The target is an N-terminal domain-containing protein from Paenibacillus larvae, and the sequence here may be a single domain of it.

Target sequence: MVSTKTDYEIRKELDETLEQILENEEFERYLDVASRFPKYSFNNILLIYEQNPNATMVQGKGAWKEMGREIKSGARPIKILAPQIIEIEKTKIDPKTRQPVLNEKGEEVKIKKEVLSGFKSVHVYDVSQTIGKELVDLRQFIRADLKESNRTQALYEKFMAHLNKKMDVKEEFLNDPNEEGRYNSEDHSIRINTSLDNPTMKFRAVIDKYAHYQFHRRNGSSYQKNRAYYEAQADTTGYMVSKYFGMDTEAYSVGYVSTWAKDDLGLAKKALTEIQKVANHIIREVDEVNKELALEMEKSAQQDKASGKDETKKSKRFPQFIKDLFKKISGKNKKQNKEHSIWDLDR

The site is a broad surface of helices and loops that mixes greasy and charged side chains. An 87-residue minibinder meets it with four helices.

Starting binder: DEMEKKYIAIFKKEGPDWIINLVNLSYKELKKLKKAKKTEENNDKIDHLKRLLSILAKFLEENKDGTIFSKEFIEYFTKPISYILKM

Predicted complex (target, then binder):
Amino acid sequence: MVSTKTDYEIRKELDETLEQILENEEFERYLDVASRFPKYSFNNILLIYEQNPNATMVQGKGAWKEMGREIKSGARPIKILAPQIIEIEKTKIDPKTRQPVLNEKGEEVKIKKEVLSGFKSVHVYDVSQTIGKELVDLRQFIRADLKESNRTQALYEKFMAHLNKKMDVKEEFLNDPNEEGRYNSEDHSIRINTSLDNPTMKFRAVIDKYAHYQFHRRNGSSYQKNRAYYEAQADTTGYMVSKYFGMDTEAYSVGYVSTWAKDDLGLAKKALTEIQKVANHIIREVDEVNKELALEMEKSAQQDKASGKDETKKSKRFPQFIKDLFKKISGKNKKQNKEHSIWDLDR
Amino acid sequence: DEMEKKYIAIFKKEGPDWIINLVNLSYKELKKLKKAKKTEENNDKIDHLKRLLSILAKFLEENKDGTIFSKEFIEYFTKPISYILKM
């Protein structure tokens, strides 16, 4: 469905919503919504907050259907903005000569380019507005994982190694027991206090200091002239990343951003946009590290068993347990009658 | 490696609904096995399930461009499988 509101009217409405959030002590609630949707733009976060602040996972109707879920009767959609991309033709220009590239007939060669033509209103629905197959809740897994000391330690170590590919990050004793970590803006080093023995606290600490690095590297000399401003953004980013991962956020003070932002809405929008961008960047890096760790752990376990060189365990047939599992899955879809295809793949 | 080819063939043939059921049932079985008595048989079942899910995760990652399944489907399942494998 195409929106009839002008870009100006939409922006004005969103500005009013942000203004209300900053005036009514709803800022922390807004950040909780924002933390659940790291990949969404600032404008779409405001639209979600406005229409369904309890949303946890939104998808279009087609994507829900592919995931085995249907929209509940009477569900009211969440309206967000999606980019419209069109394809245009442009004359290919030789970068060396700055002249059109010509074919064998002397005609200009054309290339196809995708460009942004605007935005359109689309309907999404929260998972709570759907019914169907049970879906695995990613946040529940993250929260359970962070309670298990050995699993969190492994993620922390892998993330530290990831950061060390581009900066100096290590554990170091820091005299102040309340100092969980330190970011040094002169050499871009991160130190995590060895006094921390809780892996979740160490993981949170390195995320927090990495957020400070991100704002420093993006702002250079402006950072040093406006330290309090950028440090407030980094702390808010650390809060959002911690919320995304289900870590304790009691130590964060996020109200500081709203205190100076209330008097300058333009500054608030700029700050919250950058906070969202940096939070998404950090979350994506952690998610990638976690994916690599999971695959490496499985690969190592398989190699250890292969090193045992037990040829009787290298069957080319499906184990009976797996066959029984597949029969259960195929039996749930009796009208399609696909149960024998799995057996036919066995040797 | 021959077994991997057989699993991938099944994933392509059965499609998204079957894969959803596979992930859900495998997760339920892993939860049950992790609480059960630690026997050689139960450990063997855990290993086979994790191997199966690892192959599925690799298959989804290799197809992240959305040609076989939607990008939304692949994105949704890649992360949960990673955590299930760490159980």
């Amino acid at each position: 469905m195409v929106s009839t509101k002008t870009d100006y009217e939409i922006r004005k409405e969103l500005d009013e919503t942000l203004e209300q959030i900053l005036e009514n002590e709803e800022f922390e609630r807004y950040l909780d919504v924002a933390s659940r949707f790291p990949k969404y733009s600032f404008n779409n976060i405001l639209l979600i907050y406005e229409q369904n602040p309890n949303a946890t996972m939104v998808q279009g109707k087609g994507a829900w259907k592919e995931m085995g879920r249907e929209i509940k009767s009477g569900a009211r959609p969440i309206k967000i903005l999606a980019p419209q991309i069109i394809e245009i033709e442009k004359t290919k220009i030789d970068p060396k000569t700055r002249q059109p590239v010509l074919n064998e007939k002397g005609e200009e060669v054309k290339i196809k380019k995708e460009v942004l033509s605007g935005f359109k209103s689309v309907h999404v629905y929260d998972v709570s507005q759907t019914i169907g197959k049970e879906l695995v809740d990613l946040r529940q897994f993250i929260r359970a994982d962070l309670k298990e000391s050995n699993r969190t330690q492994a993620l922390y170590e892998k993330f530290m190694a990831h950061l060390n590919k581009k900066m100096d990050v290590k554990e170091e004793f820091l005299n102040d027991p309340n100092e969980e970590g330190r970011y040094n803006s002169e050499d871009h080093s991160i130190r995590i206090n060895t006094s921390l023995d809780n892996p979740t606290m160490k993981f949170r600490a390195v995320i927090d200091k990495y957020a400070h690095y991100q704002f420093h590297r993006r702002n250079g000399s402006s950072y040093q002239k406006n330290r309090a401003y950028y440090e407030a953004q980094a702390d808010t980013t650390g809060y959002m990343v911690s919320k995304y991962f289900g870590m304790d956020t009691e130590a964060y003070s996020v109200g500081y951003v709203s205190t100076w932002a209330k008097d300058d809405l333009g500054l608030a929008k700029k700050a919250l946009t950058e906070i969202q961008k940096v939070a998404n960047h950090i979350i994506r890096e952690v998610d990638e590290v976690n994916k690599e760790l999971a695959l490496e752990m499985e690969k190592s376990a398989q190699q250890d068993k292969a090193s045992g060189k037990d040829e009787t365990k290298k069957s080319k047939r499906f184990p009976q347990f797996i066959k029984d599992l597949f029969k259960k899955i195929s039996g749930k879809n009796k009208k399609q009658n696909k149960e024998h295809s799995i057996w036919d793949l066995d040797r | 490696d021959e077994m991997e080819k057989k699993y991938i063939a099944i994933f392509k043939k059965e499609g998204p609904d079957w894969i959803i059921n596979l992930v859900n049932l495998s997760y339920k079985e892993l939860k049950k096995l992790k609480k059960a008595k630690k026997t050689e048989e139960n450990n063997d079942k855990i290993d086979h399930l994790k191997r199966l899910l690892s192959i599925l995760a690799k298959f989804l990652e290799e197809n992240k461009d959305g040609t076989i399944f939607s990008k939304e489907f692949i994105e949704y399942f890649t992360k949960p499988i990673s955590y299930i494998l760490k159980m």

Every structure and binding effect here comes from computer modelling, with nothing measured. Each design mutates the parent, meaning the best binder so far, and is compared with it.

The first design combines Y27D and A57E. The binder's Tyr27 in helix 2 rests on target Phe141, and its Ala57 in helix 3 grazes target Leu295. The predicted binding outlook is strongly negative. No reliable pose emerges. Both mutations put a charge beside a hydrophobic partner, a plausible cost, but their effects cannot be separated.

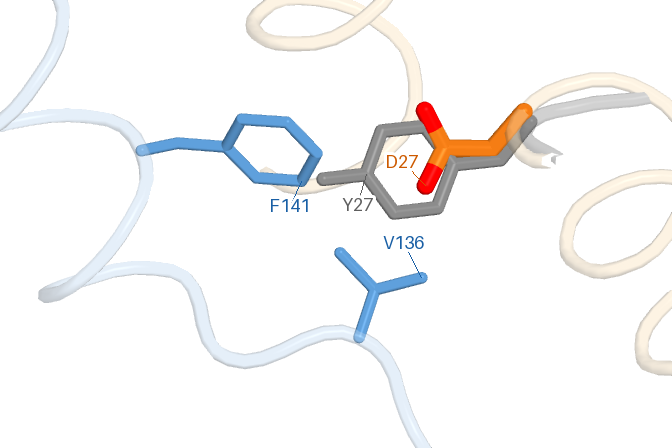
Y27D laid onto the parent's pose near target Val136 and Phe141, with the old side chain gray, the new one orange and target residues blue. Each close-up shows one of several predicted models, with close polar atoms joined by dashes; only those that persist from model to model count as bonds in the text.

I20M changes a helix 2 isoleucine lying against target Met67 and Lys133. Here, predicted binding gets much worse. The binder's placement again becomes uncertain, leaving no new contacts to read. Methionine is also hydrophobic, so the compact, branched shape of isoleucine may be what matters.

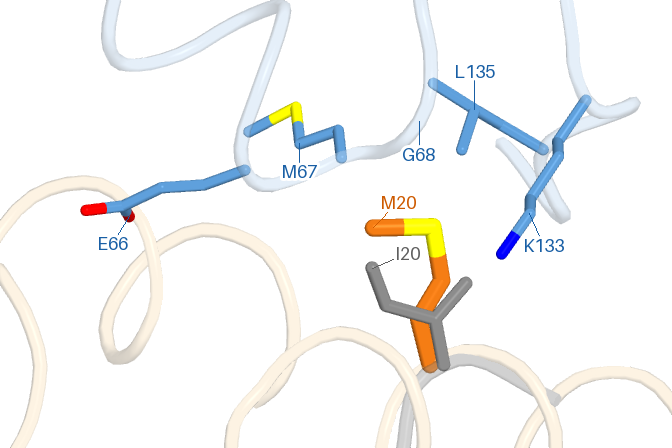
I20M near target Met67, Lys133 and Leu135.

K86L replaces a helix 4 lysine that forms a salt bridge with target Asp145, hydrogen-bonds to Asn290 and touches Ala294. The binder with K86L is predicted to outbind the parent, and takes its place. Leucine nestles against target Leu293, Ala294 and Met297. Covering this greasy patch probably repays the lost polar bonds, which water competes for anyway.

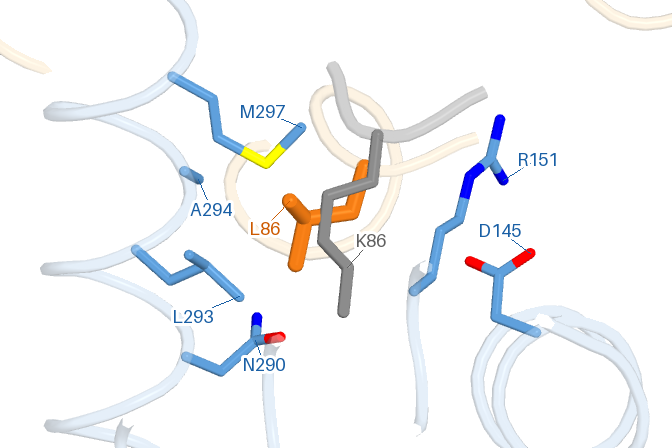
K86L among target Asp145, Asn290, Leu293, Ala294 and Met297.

Next come H48F, E72T and F73E together. His48 in helix 3 touches target Pro319 and Ile322, while helix 4 sets Glu72 against target Ala63 and Phe73 against target Glu66. The short version is that binding is likely worse, so the parent stays. Phe48 meets target Phe318 and Ile322, Thr72 meets target Met67, and Glu73 hardly reaches target Glu66. Swapping a ring for an acid near another acid may hurt, though no mutation is isolated.

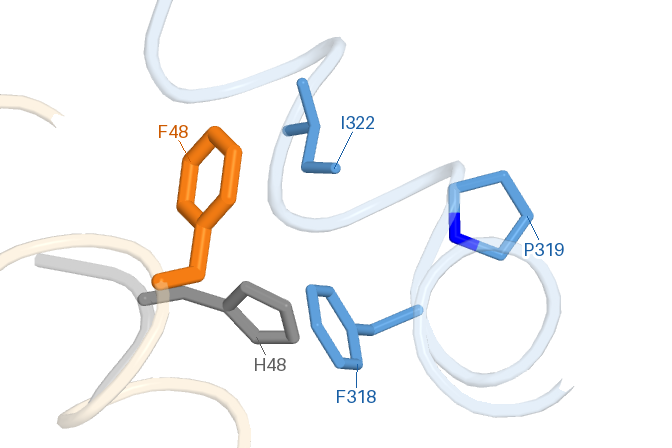
H48F beside target Phe318, Pro319 and Ile322.

Another design pairs K6R with P80S. Lys6 in helix 1 hydrogen-bonds to the backbone of target Lys316 and leans on Phe318; Pro80 in helix 4 skims target Val136 and Leu138. The computed outlook for binding is positive, and both mutations carry forward. Arg6 keeps lysine's interactions and Ser80 remains marginal, so contacts do not explain the gain. Removing a proline could steady the helix, but that is conjecture.

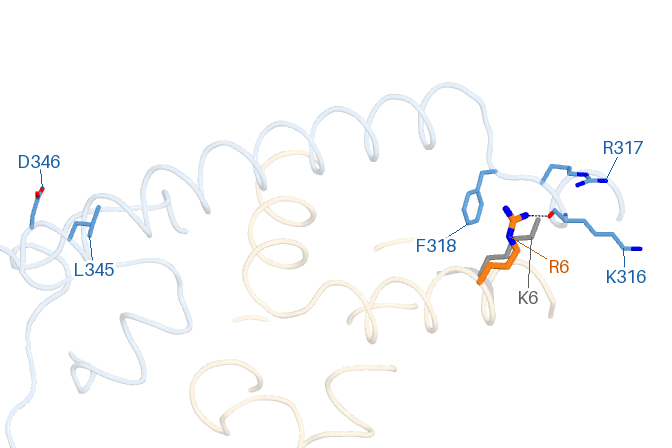
K6R beside target Lys316, Arg317 and Phe318.

D47E lengthens a helix 3 aspartate that lies along target Lys305 and pairs with its charge. Predicted binding stays about where it was, and the mutation is dropped. Glutamate preserves the salt bridge, suggesting that either length will serve.

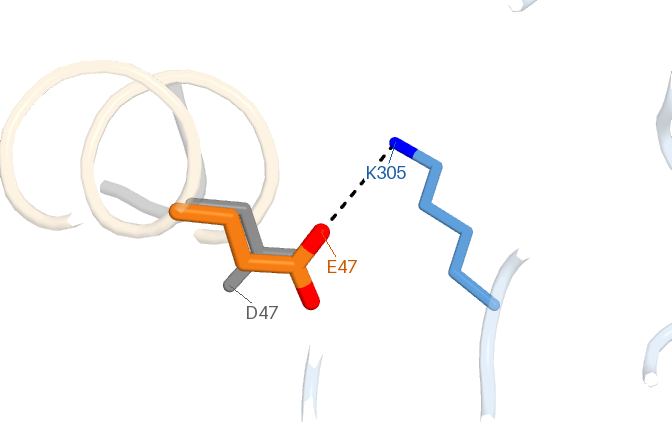
D47E beside target Lys305.

Now take K45Q with Y76N. Lys45 in helix 3 touches target Phe321. Tyr76 in helix 4 sits among target Met57, Met67, Leu135 and Leu138 and hydrogen-bonds to the backbone of Val136. This binder is predicted to fall far short of the parent. Gln45 still touches Phe321, whereas Asn76 only brushes its surroundings and loses the hydrogen bond. The vacated hydrophobic pocket is the likelier cause, although the mutations are only tested together.

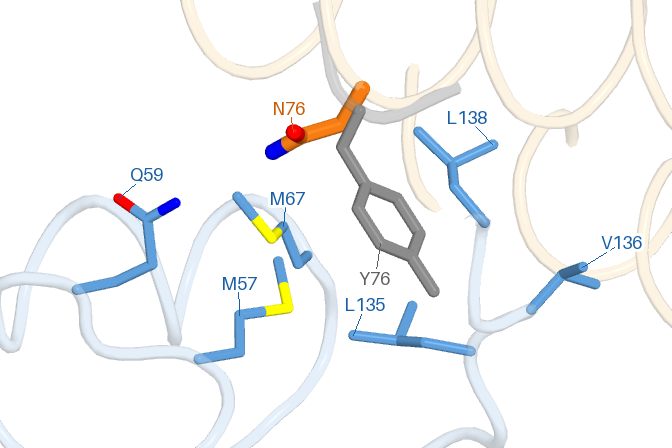
Y76N among target Met57, Met67, Leu135, Val136 and Leu138.

F73Y adds a hydroxyl to the helix 4 ring that rests on target Glu66. In short, binding is likely unchanged, and Phe73 stays. Tyrosine makes the same contact, and its hydroxyl apparently finds no partner.

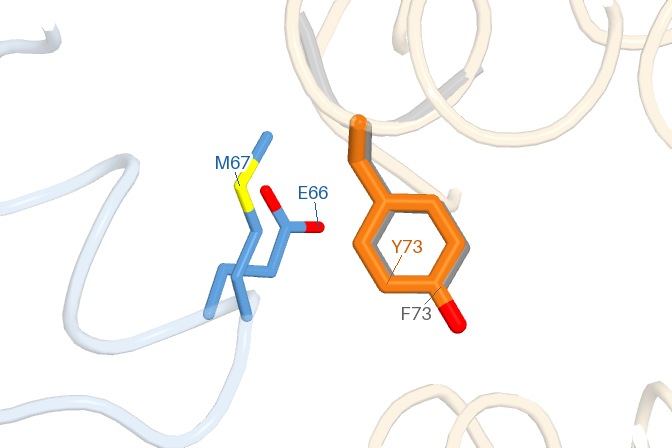
F73Y near target Glu66 and Met67.

L86F enlarges the helix 4 leucine lying against target Leu293 and Ala294. The expected binding outlook is neutral, so leucine remains. Phenylalanine keeps those partners and also reaches target Arg151 and Met297. The patch seems to reward hydrophobic character without paying extra for bulk.

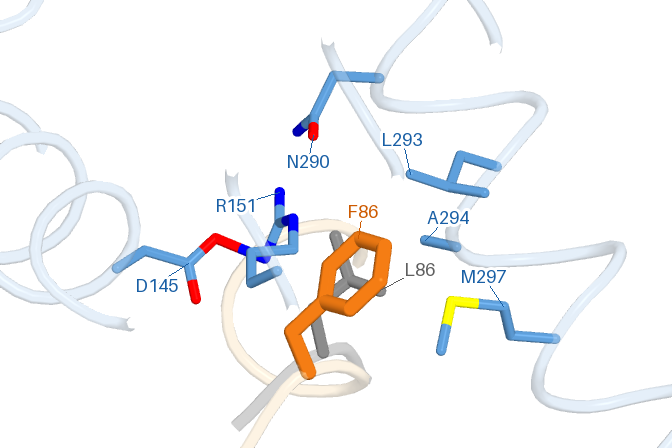
L86F near target Arg151, Leu293, Ala294 and Met297.

P16Y alters a helix 2 proline touching target Glu66. As for binding, the prediction holds roughly level, and the parent stands. Tyr16 also touches Glu66, but the binder's Ser70 backbone and Phe73 lose their contacts with it, perhaps offsetting any benefit.

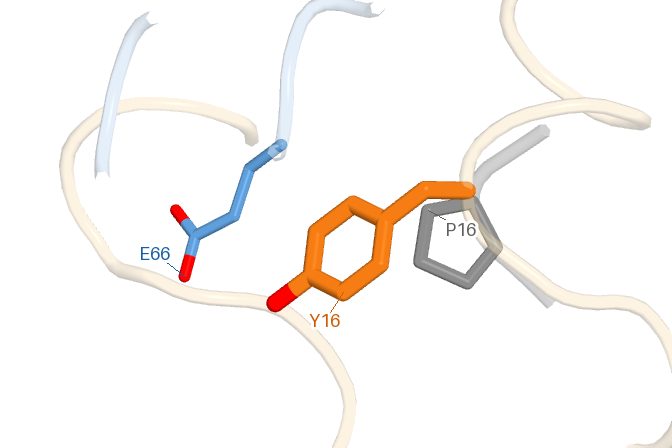
P16Y beside target Glu66.

M87W swaps the binder's terminal methionine, which lies on target Phe141. The binder with M87W is expected to match the parent and is set aside. Tryptophan meets the same ring, so its extra surface seems to go unused.

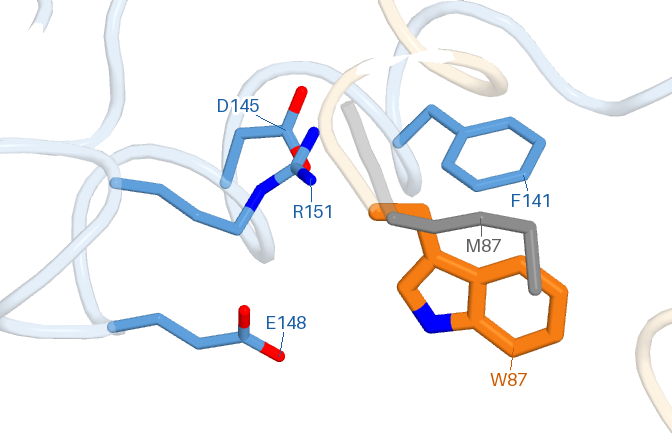
M87W near target Phe141, Asp145 and Arg151.

Y7L replaces a helix 1 tyrosine nestled among target Phe318, Ile322 and Phe326. The upshot is likely no change in binding, and tyrosine is retained. Leucine loses Ile322 but holds both phenylalanines, suggesting that an aliphatic side chain can do the job.

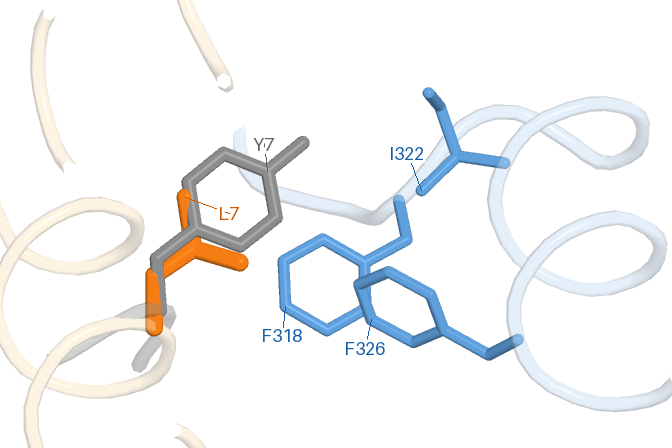
Y7L among target Phe318, Ile322 and Phe326.

P16L and K79R arrive together. Pro16 touches target Glu66, while Lys79 in helix 4 contacts target Leu138, hydrogen-bonds to Tyr244 and forms a salt bridge with Asp287. The modelled binding outlook is neutral, and neither is kept. Leu16 still meets Glu66, and Arg79 gives up Leu138 but preserves both polar bonds, which may explain the tie.

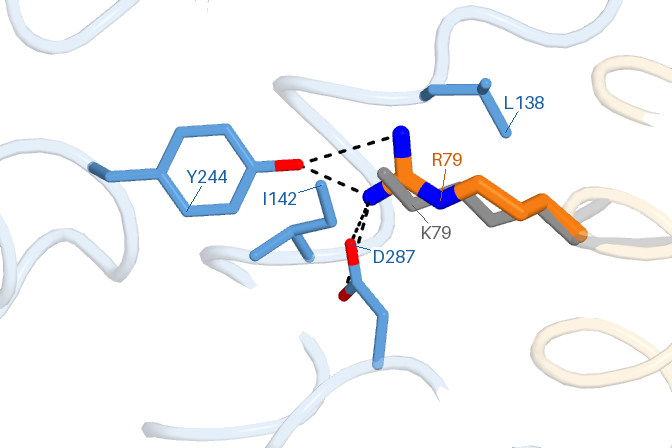
K79R near target Leu138, Tyr244 and Asp287.

The next design joins H48Q, A57L and E75D. In helix 3, His48 touches target Pro319 and Ala57 has no consistent partner; in helix 4, Glu75 forms a salt bridge with target Lys39. With this trio, predicted binding gets better, and all three are adopted. Gln48 contacts target Pro319 and Ile322, Leu57 reaches target Leu295, and Asp75 loses the salt bridge. The added hydrophobic contact is a plausible contributor, but no single mutation can claim the credit.

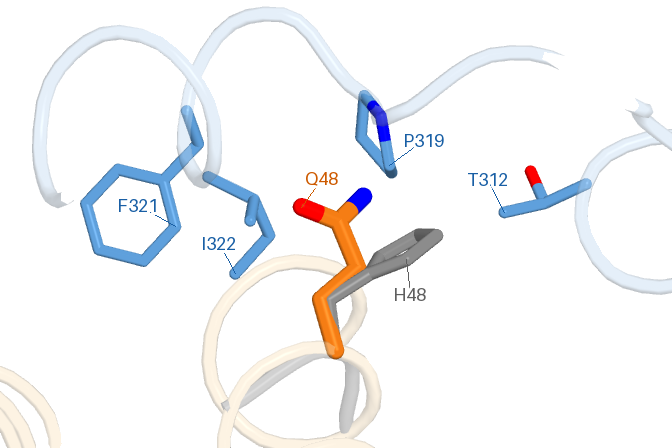
H48Q near target Pro319, Phe321 and Ile322.

That design is the overall best. It carries K6R, H48Q, A57L, E75D, P80S and K86L, has a confidently modelled interface, and is predicted to bind far better than the starting binder.

Final binder: DEMEKRYIAIFKKEGPDWIINLVNLSYKELKKLKKAKKTEENNDKIDQLKRLLSILLKFLEENKDGTIFSKEFIDYFTKSISYILLM

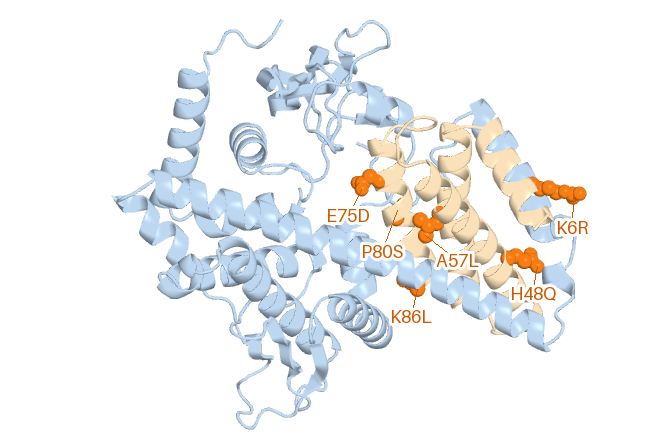
The final complex, with the target pale blue, the binder pale orange and side chains that differ from the start as orange spheres.

For this target, the predictions favor well-fitted hydrophobic contacts. The clearest preferences, from single mutations, are isoleucine over methionine at binder position 20, against target Met67 and Lys133, and leucine or phenylalanine over lysine at 86, against target Leu293, Ala294 and Met297. Combined mutations more tentatively support Tyr76 in its pocket, Tyr27 on target Phe141, Leu57 on target Leu295 and a ring at 73.

Binder position 7 accepts tyrosine or leucine against target Phe318 and Phe326. Either acid suits 47 opposite target Lys305, and either lysine or arginine appears to suit 79 opposite target Asp287, while the salt bridge from 75 looks dispensable. Extra bulk at 16, 86 or 87 brings no predicted gain. The changes to avoid are reshaping Ile20 into methionine and, probably, putting acids or small polar side chains where the binder meets the target's greasy patches at 27, 57 and 76.